The surface this binder covers is an acidic helix with a tryptophan and a valine exposed along it, bordered by loops rich in aspartate and glutamate. It belongs to a BON domain-containing protein from Desulfovermiculus, and the chain shown may be just one domain of that protein.

Here is the target: MDQDSHRQDPSFQEEMEHLSDEEAEEAIWDRIVDQAEVDMENLHLQCQNGVVSVEGLLPSALQYHELMRVLRDELNLEHVVDRIRIQDEVNLGDDEDLDLYIPDEE

And here is our starting design, a three-helix minibinder of 88 residues: PSPEAAMRALKRAFRRIIDDPSLSPAEKIRRIKETFRGYLRFHFARARRLKGRLSGEEYEEYNREEMMPRMGRGYKLMLQAIRRVEAQ

Structure prediction before any mutation:
């Protein structure tokens, strides 16, 4: 394993130490958006003093693994407080019912 | 703009992108993600302004009760919009 090439790029963890908590949260959210496979609606992601915590519900173990891969492997976060519960219930009711209707009152 | 107006603008933008016949599915998805990033920026910019004006306790309440739920809802709408594009 060649660690010298890995050291040329500052890790997200190192960059996060120079960010405010809000800036770190925004950067993490931005990376999660690139994955597009994790339903964040019932999650609360927070950064406080450099410690990332995630709590709430995910609808599947697949999404849990995808989220933790982003946090641990892509972002190399070492201090993630994980309070996620997996709701082992496939609720595919009206997931495709987008509520995008808005009266045009512009 | 209010958070409600930002959500309406998000929904309106998603609708326009999904329905735009000049865009490929890949371009639609890219634009949907870009639109949601703008929604995130709105919330984080608002949070930065409020942090200077609120007590720590008031800010944490704002974050937990208003900011995070709104961003989470917008994110779910983004995923649903992407799925709509993939189903076209």
């Amino acid at each position: 394993m060649d660690q010298d090439s890995h050291r040329q790029d500052p890790s997200f963890q190192e960059e996060m130490e120079h960010l405010s908590d809000e800036e770190a949260e925004e950067a993490i959210w931005d990376r999660i958006v690139d994955q597009a496979e994790v339903d964040m609606e019932n999650l609360h992601l927070q950064c406080q003093n450099g410690v990332v915590s995630v709590e709430g519900l995910l609808p599947s173990a697949l999404q849990y693994h995808e989220l933790m891969r982003v946090l641990r492997d892509e972002l190399n976060l070492e201090h993630v407080v994980d309070r996620i519960r997996i709701q082992d219930e496939v609720n595919l009711g009206d997931d495709e019912d987008l509520d995008l209707y808005i009266p045009d009152e512009e | 703009p209010s958070p409600e107006a930002a959500m309406r603008a998000l929904k309106r933008a998603f609708r326009r992108i999904i329905d735009d016949p000049s865009l490929s599915p890949a371009e639609k998805i890219r634009r949907i993600k870009e639109t949601f990033r703008g929604y995130l920026r709105f919330h984080f910019a608002r949070a930065r302004r409020l942090k200077g004006r609120l007590s720590g306790e008031e800010y944490e309440e704002y974050n937990r009760e208003e900011m995070m739920p709104r961003m989470g809802r917008g994110y779910k709408l983004m995923l649903q919009a992407i799925r709509r594009v993939e189903a076209q």

Every structure and every change in binding we discuss is computed, and none is confirmed by measurement. Each candidate adds substitutions to the working design, the best binder so far, and is compared with it.

We begin in the binder's third helix with G72→M + M78→E. The glycine grazes target W29, M40 and E41, and the methionine rests on target V33. Put simply, the pair is predicted to make this binder stick less tightly. No reliable bound structure emerges. Crowding at 72 or a charge beside the valine could be responsible.

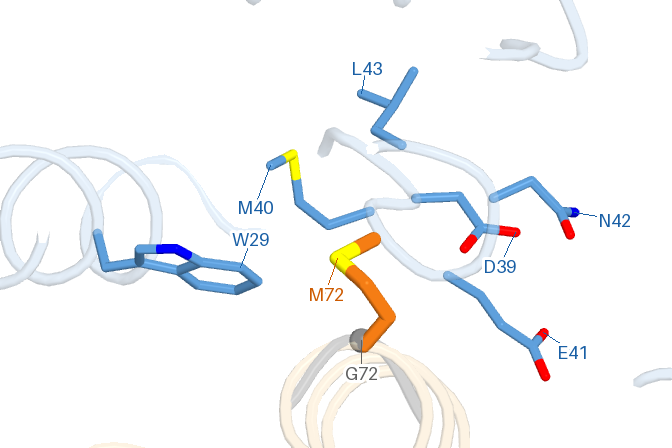
G72→M is overlaid on the earlier design's pose near target W29, M40 and E41, with the old side chain gray, the new one orange and target residues blue. The close-ups each come from a single predicted structure, whose polar contacts are dashed; only those that persist from model to model count as bonds in the text.

Next comes L40→F + Y75→M. Both original residues lie against target W29, and the tyrosine also touches I32, V33, V38 and M40 and hydrogen-bonds to the V38 backbone. These substitutions sharply reduce predicted affinity. The complex is too uncertain to read, though reshaping two neighbors of the tryptophan at once may spoil the fit.

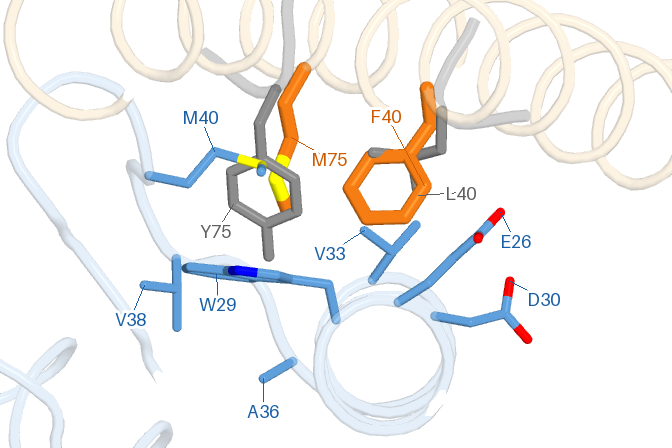
L40→F + Y75→M is shown with target W29, V33, V38 and M40.

In the first helix, R8→Q replaces an arginine that leans on target I102. Per the model, this probably leaves recognition intact. The glutamine only brushes I102, suggesting that the original contact contributes little. We keep the starting design.

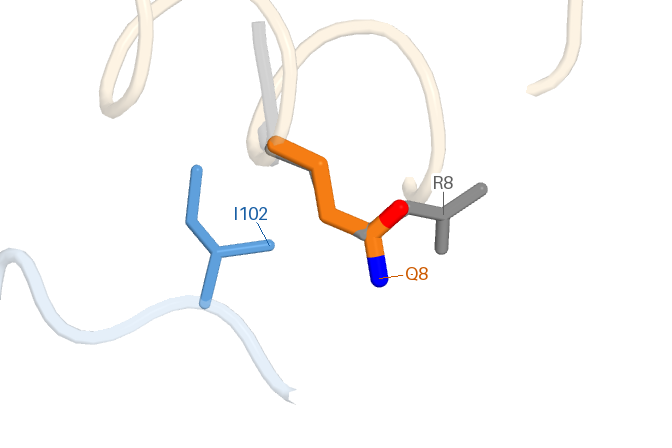
R8→Q is shown with target I102.

Now consider L79→D + R84→L. The leucine skims the target loop from A36 to D39, and the arginine lies on target L98. The computed effect on binding is strongly detrimental, and the binder has no dependable placement. An aspartate near target E37 and D39 could be repelled, but we cannot separate that from losing the arginine.

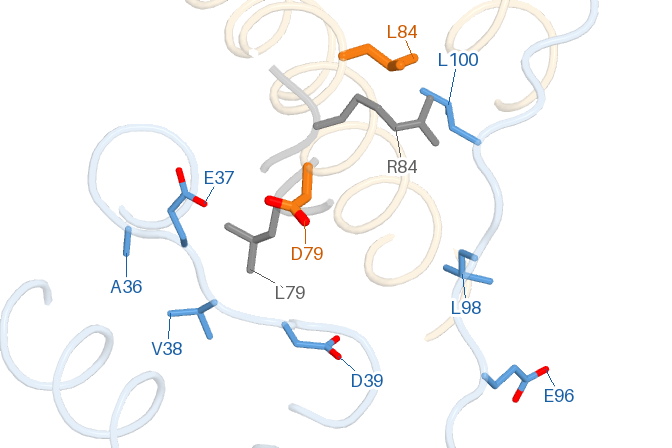
L79→D + R84→L is shown with target E37, D39 and L98.

K33→L + R84→K changes a lysine resting on target V33, along with that same arginine on L98. Swapping these in is expected to leave a much weaker binder. Again we have no trustworthy complex. The pair removes a positive charge facing an acidic partner, but the cause remains open.

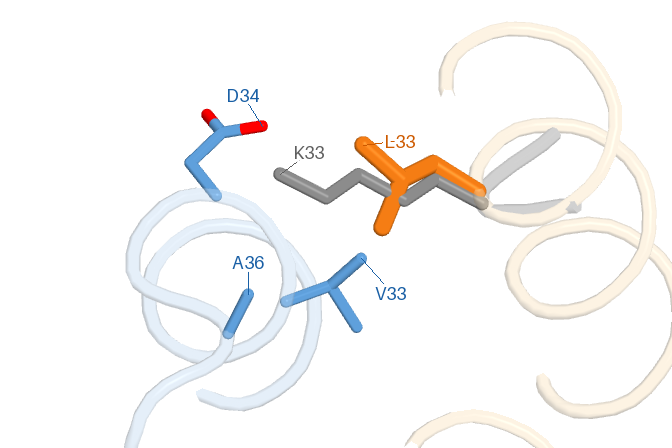
K33→L is overlaid on the earlier design's pose beside target V33, D34 and A36.

With R8→K + R15→Q, we alter the arginine on target I102 and another that touches L100 and forms a salt bridge with D104. Computationally, this candidate binds comparably to the working design, which stays. Neither new residue holds a steady contact, so these links to the target's tail appear dispensable.

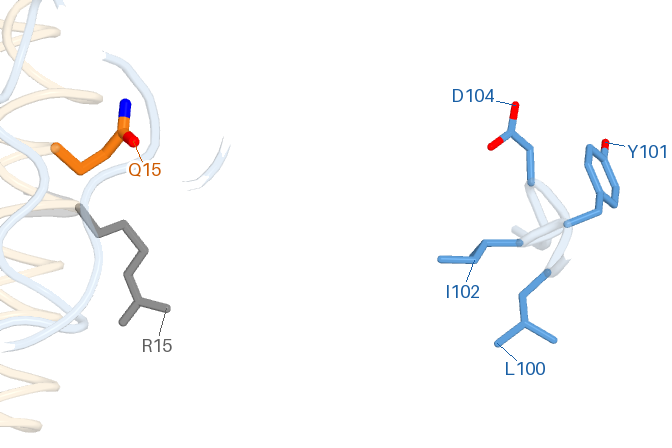
R15→Q is shown with target L100, Y101, I102 and D104.

Back in the third helix, we have N63→R + E86→R. The asparagine just reaches target E25 and Q46, while the glutamate has no lasting partner. Put simply, the model has this binder sticking more tightly. Binder R63 forms a salt bridge with target E25, and R86 with target E37. Long, positive side chains plausibly suit these carboxylates, though the credit belongs to the pair. This becomes the working design.

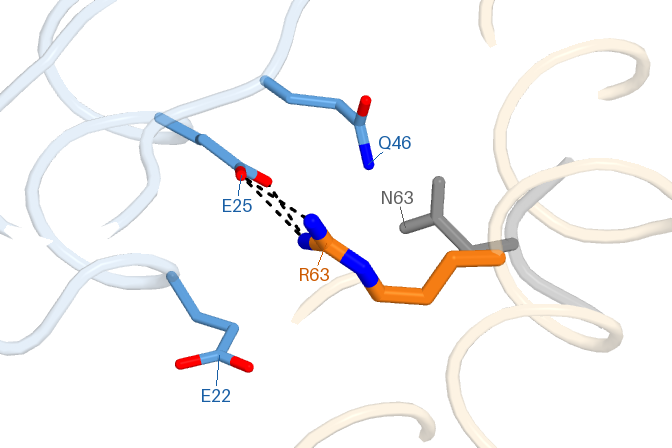
N63→R is shown with target E22, E25 and Q46.

Take F44→L + L79→M. The phenylalanine, in the second helix, spreads over target E22, E25, E26 and W29, and the leucine now sits against target E37. These substitutions reduce modelled affinity. M79 keeps its contact, but L44 retains only E26, and binder K76 loses its salt bridge to target D39. Reduced coverage of the helix is a likely contributor.

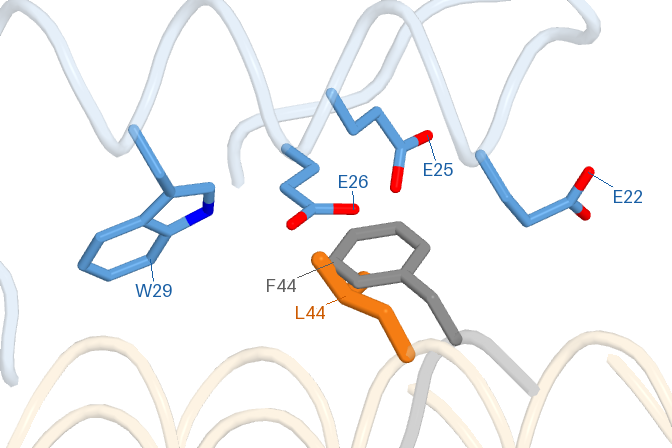
F44→L is shown with target E22, E25, E26 and W29.

F44→H changes that same broadly packed phenylalanine on its own. Per the model, it probably impairs recognition. Histidine also reaches only target E26. Its smaller, more polar ring seems unable to cover the tryptophan and the glutamates' carbon chains.

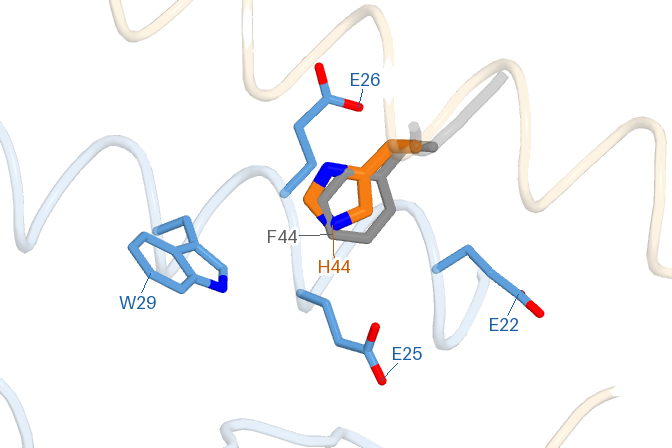
F44→H is shown with target E22, E25, E26 and W29.

R8→L + F44→Y pairs another change to that ring with one at an arginine now only skirting target E106. The predicted effect is neutral, so the working design stands. L8 touches target I102, while Y44 preserves the phenylalanine's contacts and adds a hydrogen bond to target E25. Position 44 appears to want a large aromatic ring, with no evident reward for the hydroxyl.

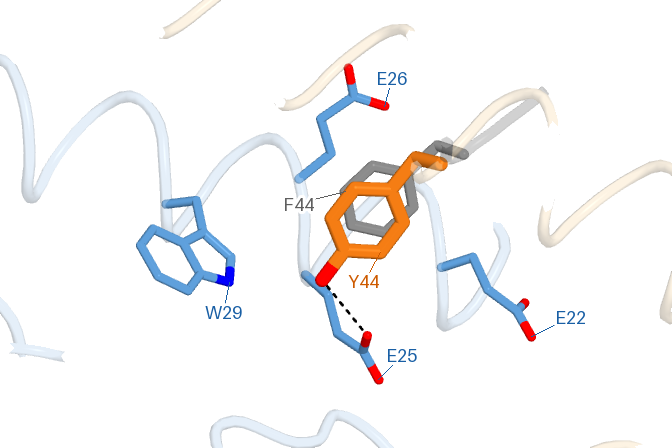
F44→Y is shown with target E22, E25, E26 and W29.

One helical turn away, L40→Q replaces a leucine packed against target W29. Swapping in glutamine should, by prediction, leave a weaker binder. It still touches W29 and hydrogen-bonds to target D30 and the E26 backbone, but binder F44 and Y59 lose contacts with target E22. The new polar bonds apparently cannot make up for a snug hydrophobic fit.

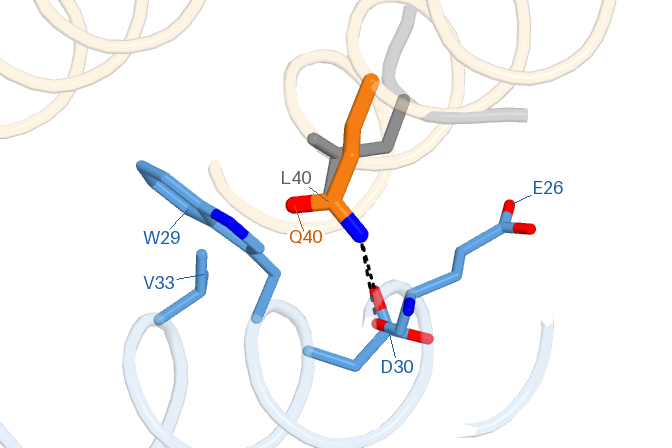
L40→Q is shown with target E26, W29, D30 and V33.

Y59→N changes a tyrosine that packs against target E22 and hydrogen-bonds to it. Computationally, the candidate binds about as well as the working design, and we do not adopt it. The asparagine makes no steady contact, so this bond at the edge of the site seems to matter little.

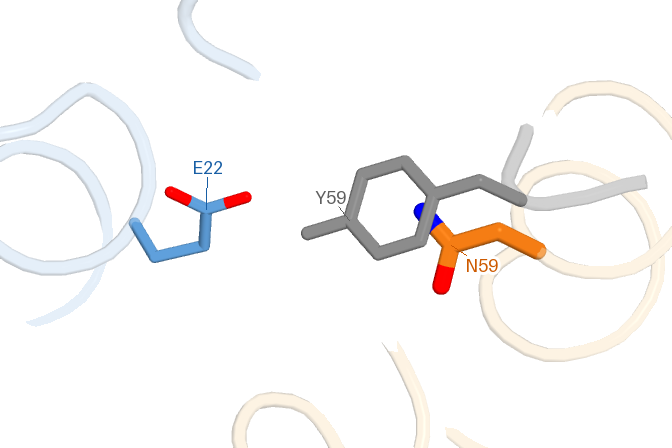
Y59→N is shown with target E22.

Now to M7→R + F36→M. The methionine has no regular contact, while the phenylalanine touches target W29 and V33. Put simply, the pair is predicted to tighten binding. R7 finds no steady partner, and M36 keeps only V33. Elsewhere, binder K33 gains a hydrogen bond to the target D34 backbone, R73 meets target E41, and R84 meets target Y101. A flexible methionine may let the helices settle, or the added charge may help. We carry both forward.

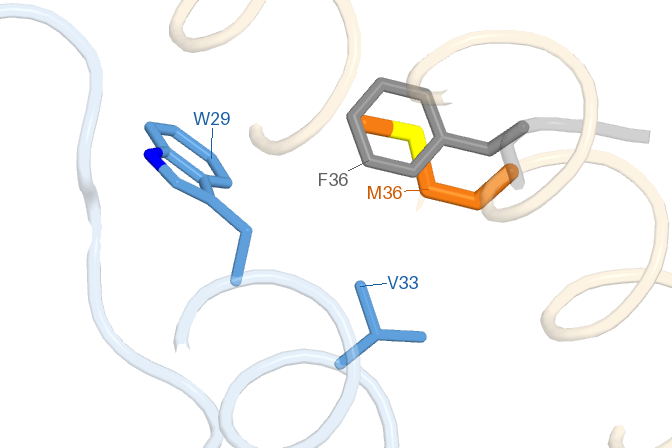
F36→M is shown with target W29 and V33.

R7→M + R86→E restores two starting residues, replacing an unpartnered arginine and the one bridging to target E37. These substitutions reduce predicted affinity. Neither restored residue holds a contact, and binder R73 leaves target E41. Losing the salt bridge is a plausible cause, as is making the binder more negative overall.

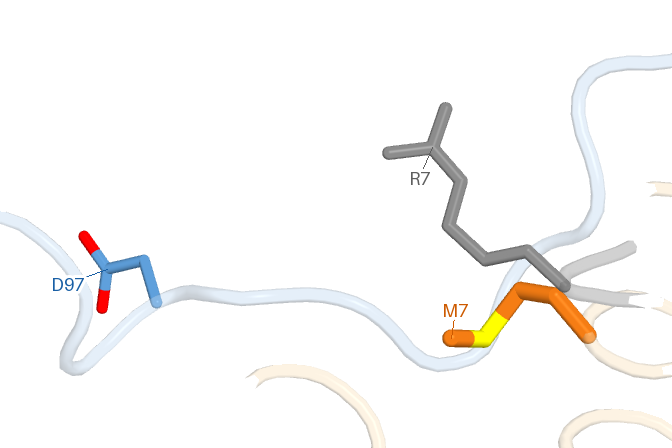
R7→M is shown with target D97.

In K76→I + R84→Q, the lysine forms salt bridges with target D39 and E41, and the arginine packs on and hydrogen-bonds to target Y101. Per the model, the pair probably impairs recognition. I76 still touches both acids but cannot pair with their charges, and Q84 merely grazes target D99 and L100. Either loss could matter.

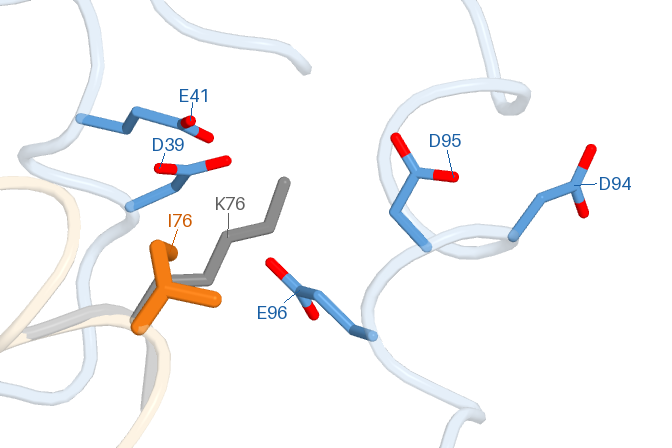
K76→I is shown with target D39, E41 and D94 through E96.

Y75→L replaces a tyrosine that contacts target W29, I32, V33, V38 and M40, and now hydrogen-bonds to the I32 and A36 backbone. The computed effect on binding is favorable. Leucine touches just W29 and M40, while binder L79 gains target D39 and R84 leaves target Y101. The shorter contact list does not explain the gain. Perhaps a compact, branched side chain seats better here, which the earlier methionine, tested alongside L40→F, cannot settle. L75 joins the working design.

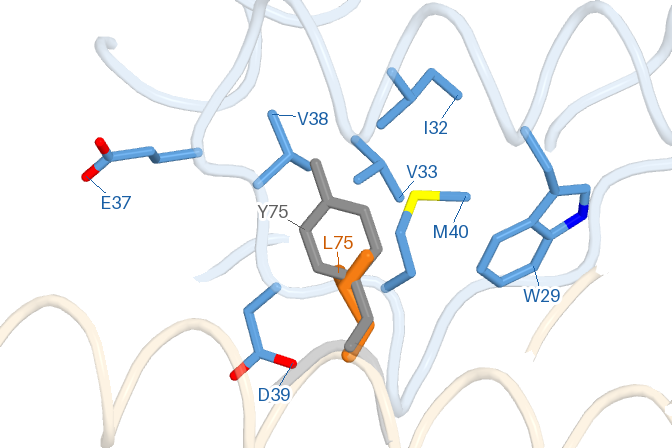
Y75→L is shown with target W29, I32, V33, V38 and M40.

E4→D + D19→E exchanges acids at first-helix positions with no steady target contact. Swapping them in is expected to leave an equally good binder. Both remain unengaged and keep their charge, which likely explains the indifference. The working design is unchanged.

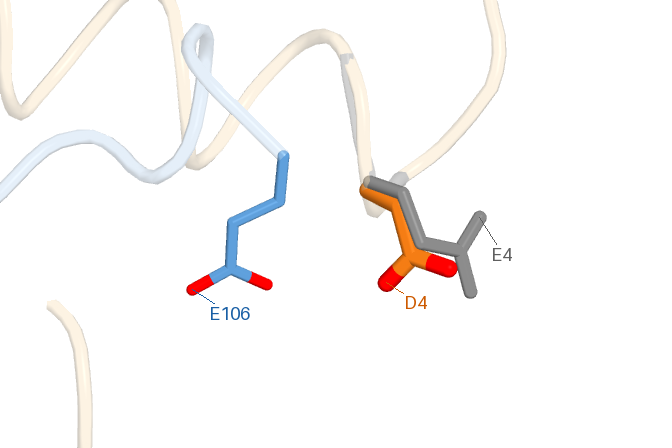
E4→D is shown with target E106.

R7→K + R48→L alters the unpartnered arginine and one that forms a salt bridge with target E26. Computationally, this binds on a par with the working design, which we retain. Neither new residue has a stable contact, while binder F44 regains target E22. The E26 bridge seems expendable in this setting.

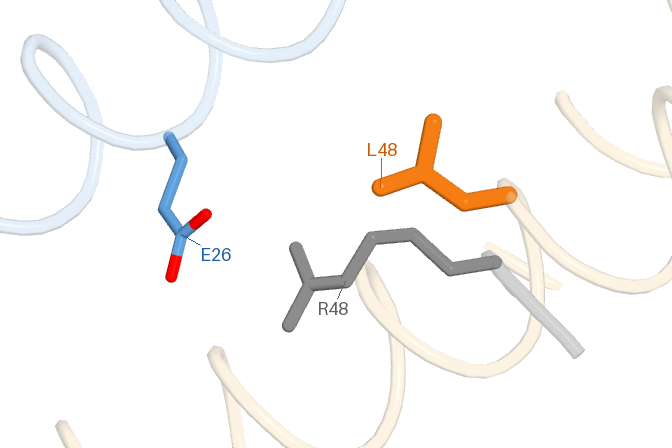
R48→L is shown with target E26.

L40→Y returns us to the leucine on target W29. Put simply, it is predicted to loosen the binder's grip. Tyrosine touches target W29, D30 and V33 and hydrogen-bonds to D30, but binder R37 stops packing on D30 and V33. The ring may crowd its neighbor. Together with the glutamine and phenylalanine candidates, this suggests that both leucine's size and its nonpolar character count.

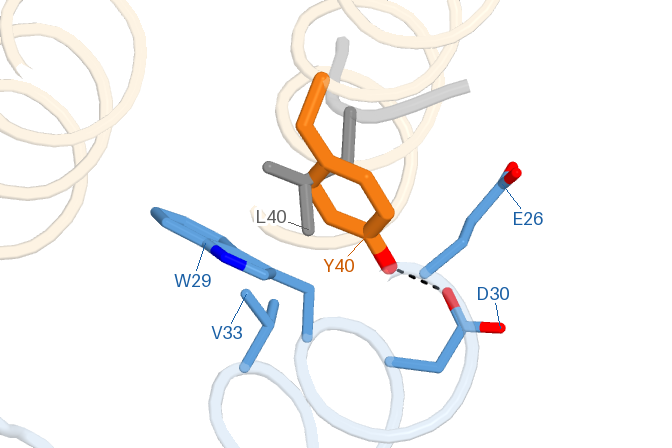
L40→Y is shown with target E26, W29, D30 and V33.

The best design overall carries M7→R + F36→M + N63→R + Y75→L + E86→R. It has a confidently modelled interface and is predicted to bind far better than the start.

Its sequence is: PSPEAARRALKRAFRRIIDDPSLSPAEKIRRIKETMRGYLRFHFARARRLKGRLSGEEYEEYRREEMMPRMGRGLKLMLQAIRRVRAQ

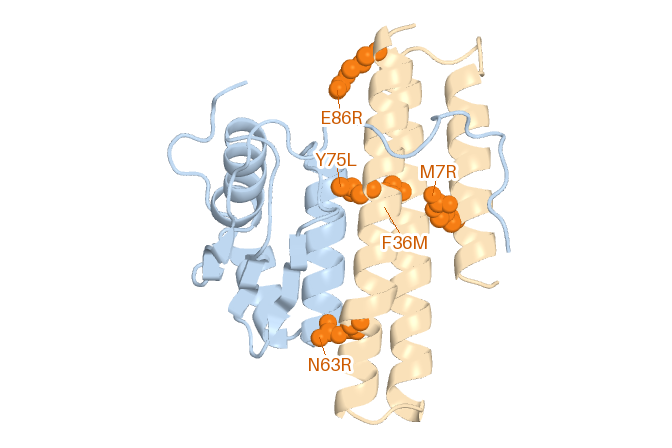
The whole final complex shows the target in pale blue and the binder in pale orange, with side chains that differ from the start as orange spheres.

So what does this target want? The predictions favor a fitted hydrophobic center, with binder L40, F44, M68, M71 and L75 around target W29, and M36 and M78 on target V33. They prefer leucine at 40 and 75, and phenylalanine or tyrosine at 44.

Around that center they favor positive side chains, with binder R63 facing target E25, R86 facing E37, and K76 facing D39 and E41, although these were tested only in pairs. R84 is worth keeping provisionally, since every pair that replaces it fares worse. Binder positions 8, 15, 48 and 59 look tolerant.

The predictions argue against polar or bulky residues at binder position 40 and smaller ones at 44, and more tentatively against acids at 78, 79 and 86. They also caution against chasing contacts, since added hydrogen bonds near the tryptophan can accompany weaker modelled binding, while a smaller side chain that touches less can improve it.